The binder covered a largely helical face of a YqaJ-like viral recombinase domain protein from Clostridium, where hydrophobic side chains lay among charged residues and short loops. It was a 63-residue minibinder that met this surface with two helices. All structures and outcomes here came from prediction rather than measurement, and real binding may differ.

Target sequence: MAKNNGVKERKNGIDGLDIGAIMGVSKNKSINEVYFDKLHFNKKIKKEGELQINSEASYWDSTLKEIIAQEFSLRSNKKVRKENKQLIDEEYEYIVGEVDRKVVGENAILMCKPGNSFLIKEWNGGDLPANYVLEAQHCMRVFKAEKCYIAALIGNKRFVYKEVVRDEKIINMIVEIEKDFWIKNVLSKIPPK

Starting binder: MSLEELRKMERYLNKLVLMFIDLGKKEEVKELAKILSIVEEMAYKEMEKEEEEEEEEEEEEEE

Structure prediction before any mutation:
């Protein structure tokens, strides 16, 4: 059995939440924060382990993602299953990924996004936030998936989901950027500009 | 600028970012992202201002 209960084994690397920050399209995290997170990975993981048992935010994030996954399953008429493991890209050991669910019977992954009402307009215009598109393509590479569904509960008022199809051109751009960042910044201990 | 105008700018900038992602134009994505971040901050501040004004109007009407 892998881990029971609460602290995931994780390899240091660039994950799907990082590429948007590296490219400057993340609202929540800067490229510098990604750099320091990777530089001090063992200290960060120890701190997260110490806080996880008592973290209300972590509990509600997980609980909301379960609700979102159930609603996705109802509306799409698709079954999903939890994916608990971080995967490592076959070619680059510092490219890693986690997804919320896999879709049963399809080569597809599901990303569940609890969101605030500030994000409603982007989804109402029919477009995904750019950082979600980047995360989806990154994770499709790592999981070898052909599709990614992104399901969001926005402001506790609106549920939406959209499909992103694997695009090798976008994935190749992402990998080039991630490789450059890892080698030129993280391994070299040179902060990004 | 109004919140409506700022939100419209956000949508157009996000659409341009997505287009340059599709084209593989990584430097253009980074430059557009800087502009988008500025507009997002402006929109957030304008949203807070409008919420404060609505609260003040509701208090005056209740009197």

Binder helix 1 ran from target F118 and K121, past the loop around D127, to L134, I170 and M173. Helix 2 returned from target I177, across M23 and G24, to F118. Each mutant was made from the incumbent, the best design up to that point, and compared with it. All substitutions were in the binder.

K15R replaced a helix 1 lysine that formed a salt bridge with target D127. The ranking hardly moved. Arginine kept the bridge and lay against D127, while binder L18 lost touch with that residue. The two positive side chains apparently did much the same job, and K15 stayed.

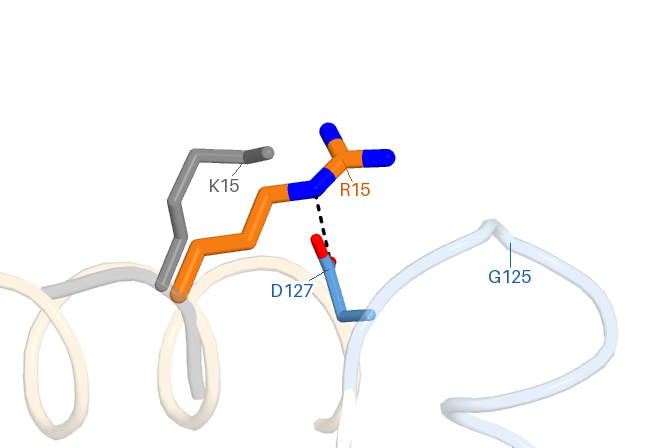
K15R beside target G125 and D127, with the old side chain gray, the new one orange and target residues blue. In every panel, a dashed line is a polar contact in that particular model; the text goes by what most predictions agree on, which may be fewer bonds.

E4D+Y44W changed a helix 1 glutamate that grazed target K121 and a helix 2 tyrosine that rested on target F118. The calculation was indifferent, and the pair was not kept. Neither new residue held a steady contact, suggesting that the old ones contributed little in this design.

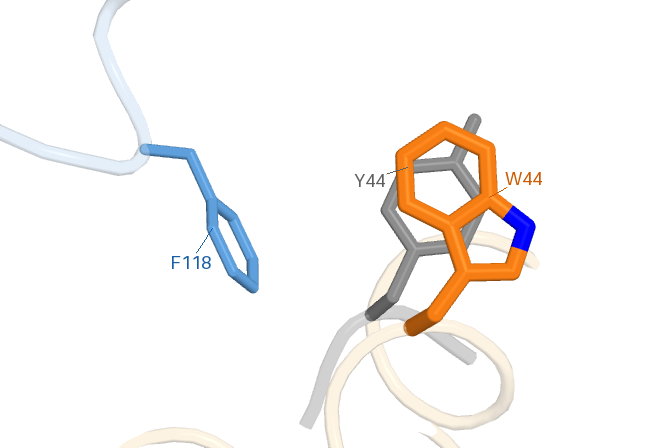
Y44W with target F118.

S37G+M47Y altered helix 2 at a serine with no steady target contact and a methionine lying against target F118. This mutant ranked better and became the incumbent. Y47 still met F118, and G37 made no steady contact. An aromatic ring may suit the phenylalanine better than flexible methionine, or removing the serine may have allowed a closer fit, but the two effects were not separated.

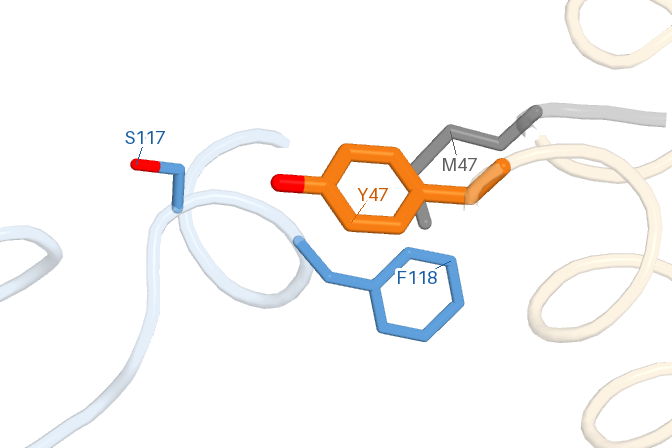
M47Y with target S117 and F118.

K25A+A43P exchanged a lysine in the binder's connecting loop, just brushing target M173, and a helix 2 alanine in contact with target F118. The pair was strongly disfavored by the calculation and was dropped. The binder could no longer be placed reliably. Proline was the likelier cause, since it lacks the backbone NH that a helix needs, although K25A was not tested alone.

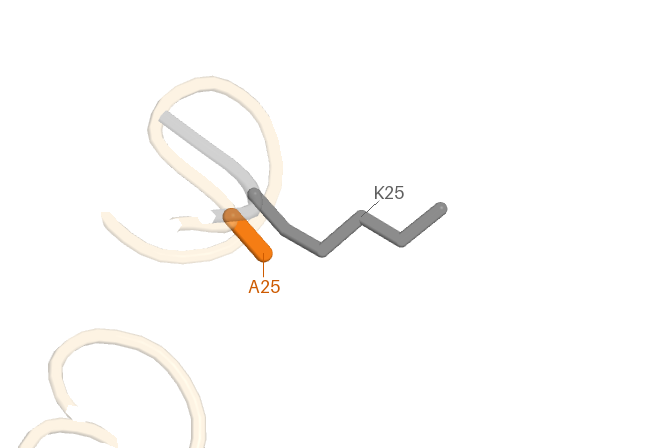
K25A, with no target residue near enough to draw.

L23Y enlarged a leucine at the end of helix 1 that only skimmed target K169. The modelled interaction got weaker, so L23 was retained. Tyrosine found no steady partner, and binder R7 moved away from the like-charged target K121. These contacts did not explain the decline.

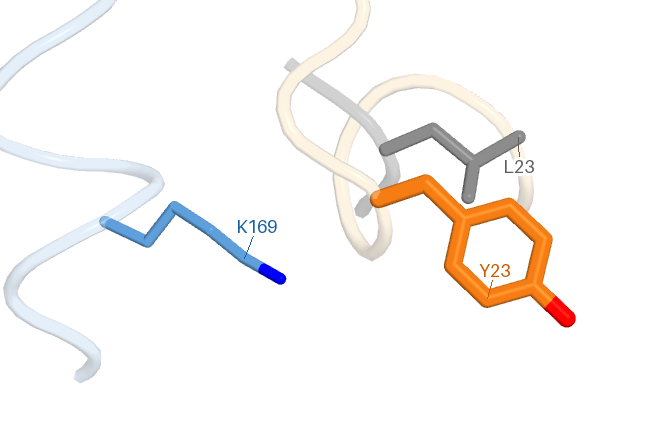
L23Y near target K169.

A33G removed the methyl group with which this helix 2 position pressed against target G24 and V25. The substitution was predicted to boost binding and was carried forward. Glycine made only light contact with target M23, G24 and V25, and binder E40 no longer lay against target K27. Glycine usually costs helix stability, so the gain suggested a spot too tight for even a methyl group to sit comfortably.

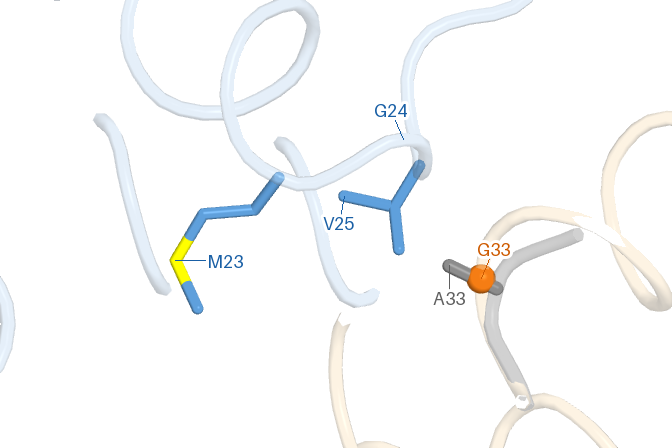
A33G facing target M23, G24 and V25.

E10A+N14M+K26M+G33R touched both helices. Binder E10 had lain against the like-charged target E122, and N14 had contacted target P129 and hydrogen-bonded to the backbone of L128 and A130. Binder K26 had rested on target M173 and I177, with G33 close to the M23–V25 stretch. The mutant ranked far worse and was discarded. No dependable binding arrangement emerged. Arginine in the narrow space at position 33 was a plausible cause, as was the loss of the N14 hydrogen bonds, but blame could not be assigned.

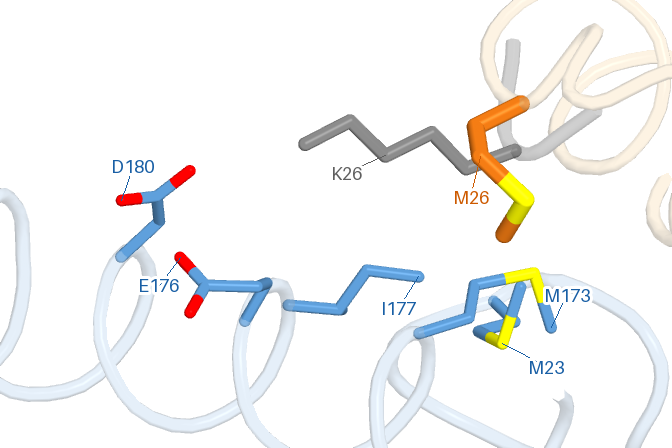
K26M, laid onto the earlier design's pose, with target M23, M173, E176, I177 and D180.

E41K reversed the charge of a helix 2 residue that had no steady target contact. Predicted binding was essentially unchanged, and E41 remained. The lysine also stayed clear of the target, although binder K30 picked up a contact with target M23. Position 41 was probably too far from the surface for its charge to matter.

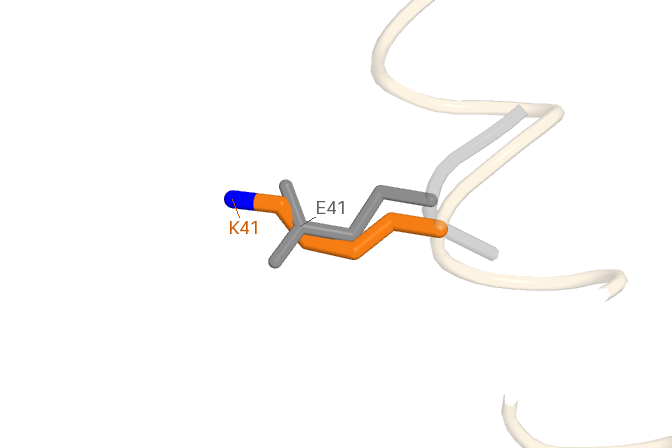
E41K, with no target residue within drawing range.

L18F substituted a helix 1 leucine that sat against target D127, A130 and V133. The modelled interaction got much stronger, making this the new incumbent. The ring kept A130 and V133, left D127 and reached L134 and I170, so it probably filled a hydrophobic hollow that leucine had only partly occupied. Binder D22, V29 and K30 gained contacts with target K169, M173 and I177, respectively. The gain came even though binder N14 lost target P129 and its hydrogen bond to A130, and binder V17 also left A130.

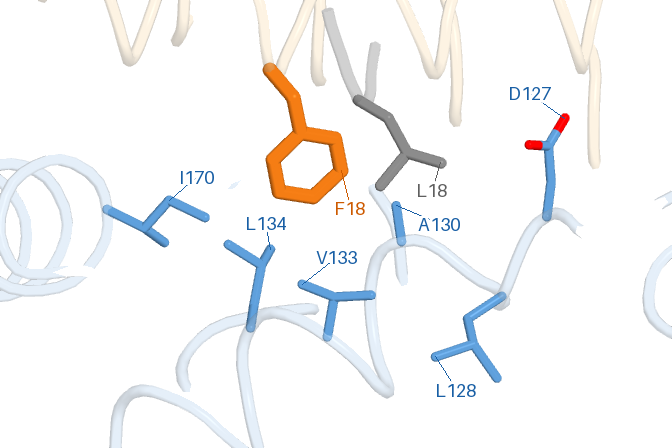
L18F among target D127, L128, A130, V133, L134 and I170.

G33T put a branched side chain on the helix 2 glycine that lightly touched target M23, G24 and V25. It was predicted to diminish binding sharply and was rejected. The model could not settle on a placement for the binder. With glycine ahead of alanine, and both threonine and the arginine-containing mutant faring badly, the simplest reading was that the target loop left almost no room here.

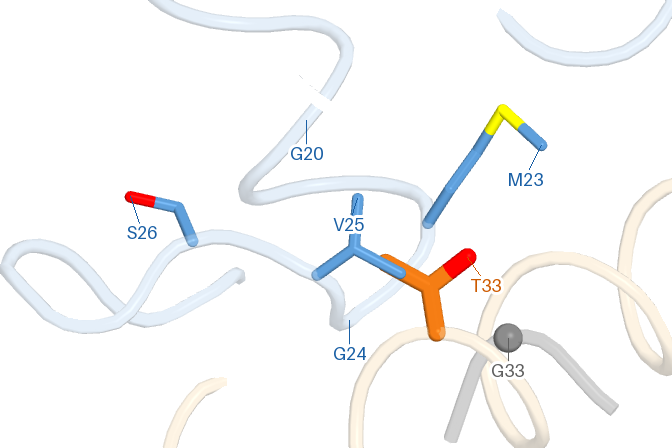
G33T, laid onto the earlier design's pose, with target G20, M23, G24, V25 and S26.

Y44F took the hydroxyl off a helix 2 tyrosine that now lay against target K27 and F118. The two designs ranked about level, and tyrosine stayed. Phenylalanine preserved both contacts, implying that the hydroxyl added little at this stage.

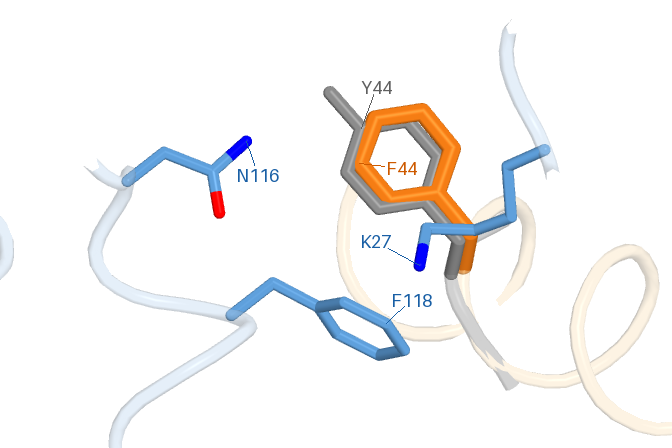
Y44F with target K27, N116 and F118.

N14L+Y44W changed that same tyrosine together with the helix 1 asparagine hydrogen-bonded to the target L128 backbone. The calculation disfavored the combination, leaving the incumbent in place. L14 touched target A130 but could not make the hydrogen bond, and W44 kept F118 without K27. Binder K26 gained target E176 and binder K30 bridged to target D180, while the binder's K15, F18 and D22 lost target D127, A130 and K169, respectively. Since Y44W had been tolerated in an earlier pair, N14L was the more likely culprit.

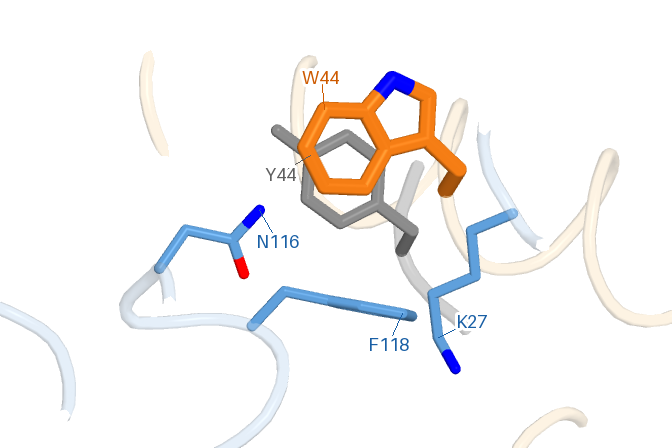
Y44W with target K27, N116 and F118.

F20L+E40D shrank two marginal residues, F20 in helix 1 at the edge of target M173 and E40 in helix 2 brushing target V25 and F118. This mutant ranked worse and was set aside. L20 still just reached M173, whereas D40 sat near the negative target E122. Binder K30 bridged to target D180, but the N14 hydrogen bond, the K15 salt bridge and the D22 contact with target K169 disappeared. Charge repulsion or poorer support between the binder's helices could have been responsible.

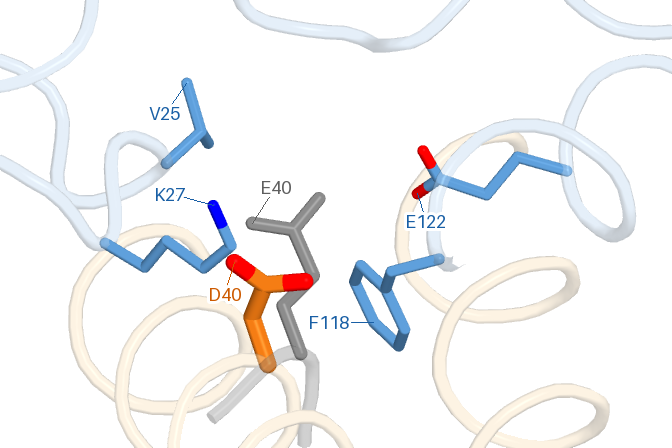
E40D with target V25, K27, F118 and E122.

K26Y replaced a lysine early in helix 2 that lay across target M173 and I177 and formed a salt bridge with D180. Predicted binding fell steeply, and K26 was kept. Tyrosine held only I177, and the binder shifted. Its N14, V17 and V29 gained contacts with target A130, V25 and M23, respectively, but F18 lost target L134 and I170, and binder I21 also lost I170. Lysine probably suited this site because its chain covered hydrophobic surface while its tip reached the acid, which a rigid, uncharged ring could not reproduce.

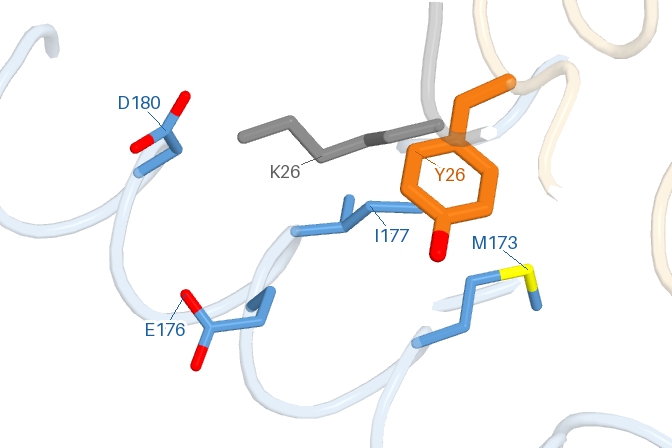
K26Y with target M173, E176, I177 and D180.

K15L+G37Q altered the helix 1 lysine paired with target D127 and a helix 2 glycine grazing target G24 and V25. The modelled interaction weakened, and neither substitution was adopted. L15 had no steady partner. Q37 made a backbone-to-backbone hydrogen bond with target G24 and another bond to the backbone of S26. Binder K30 and E40 gained target D180 and V25, but the binder's N14, D22 and L36 lost target L128, K169 and V25, respectively. Glutamine may have wedged the helix away from the loop, though the lost salt bridge could also have contributed.

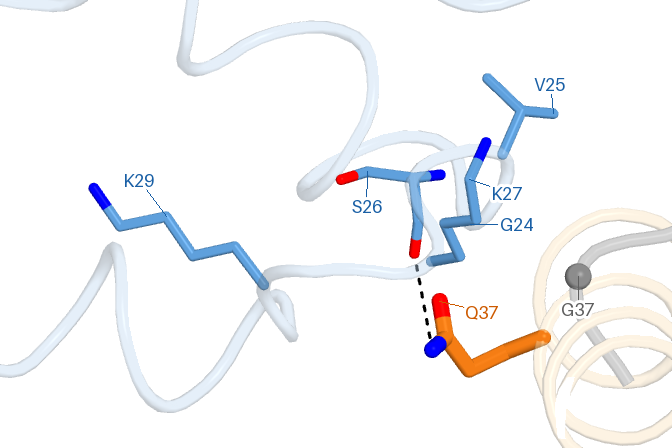
G37Q with target G24, V25, S26, K27 and K29.

N14Y placed an aromatic residue where helix 1 hydrogen-bonded to the target L128 backbone. The calculation showed no clear preference, so the incumbent stood. Tyrosine kept a hydrogen bond to L128 and lay along target D127, L128 and A130, while the binder K15 salt bridge was lost. Set beside the leucine mutant, this suggested that hydrogen bonding mattered more here than size.

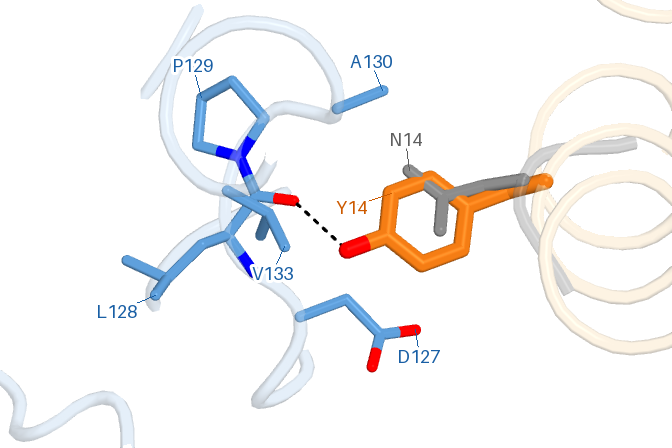
N14Y with target D127, L128, P129, A130 and V133.

L36Q made polar a helix 2 residue that rested on target V25. It was predicted to diminish binding and was not kept. Glutamine still touched V25 and binder E40 regained target K27, but the binder's N14, K15 and D22 lost their links to target L128, D127 and K169. An amide was probably a poorer partner than leucine for the nonpolar valine.

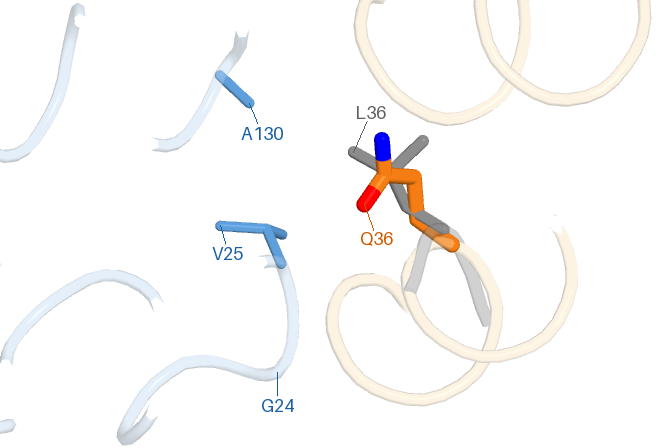
L36Q with target G24, V25 and A130.

R7L+N14Q+V17F+K34R mainly reworked helix 1. Binder R7 had lain against target F118 and K121 and hydrogen-bonded to the F118 backbone, N14 had bonded to target L128, and V17 had no steady contact. In helix 2, K34 had skimmed target M23 and K193. The mutant ranked better and took over as incumbent.

L7 kept the F118 and K121 contacts without putting a positive charge beside the lysine. Q14 touched target A130 and bonded to the backbone of both L128 and A130, F17 reached target M23 and L134, and R34 only brushed target M23 and G24. Binder E10 and R11 gained contacts with target E122 and G125, while the K15 salt bridge was lost. Fuller hydrophobic contact and the added hydrogen bond were plausible benefits, but no single substitution could be credited.

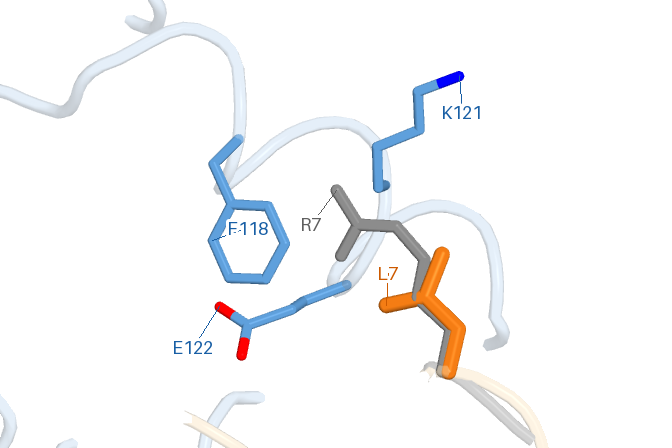
R7L with target F118, K121 and E122.

That mutant was the best design overall. It carried R7L+N14Q+V17F+L18F+A33G+K34R+S37G+M47Y, ranked far better than the start and had a confidently predicted interface.

Final binder: MSLEELLKMERYLQKLFFMFIDLGKKEEVKELGRILGIVEEMAYKEYEKEEEEEEEEEEEEEE

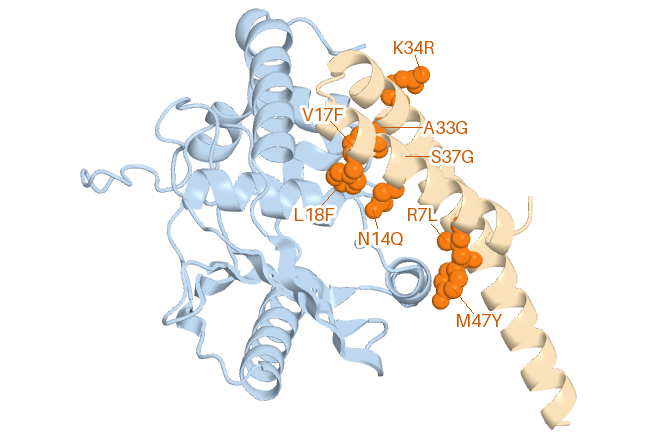
The final complex, with the target pale blue, the binder pale orange and side chains that differ from the start shown as orange spheres.

Taken together, the predictions favored a binder that filled the hydrophobic patch formed by target A130, V133, L134 and I170. Phenylalanine at binder position 18 gave the clearest gain, with I21 alongside and F17 arriving in a favored group. At one end of the interface, binder K26 and K30 lay on target I177 and paired with D180. At the other, binder L7, A43, Y44 and Y47 surrounded target F118. Binder position 14 appeared to need a hydrogen-bond donor for the target L128 backbone, and position 36 a hydrophobic side chain for target V25. Facing the target loop at G24, glycine was preferred at binder position 33 and, less certainly, at 37.

The calculation argued against bulk at binder position 33, tyrosine at 23 or 26, a polar residue at 36 and, probably, proline within helix 2. The charge at binder position 41 and the salt bridge to target D127 seemed to matter little.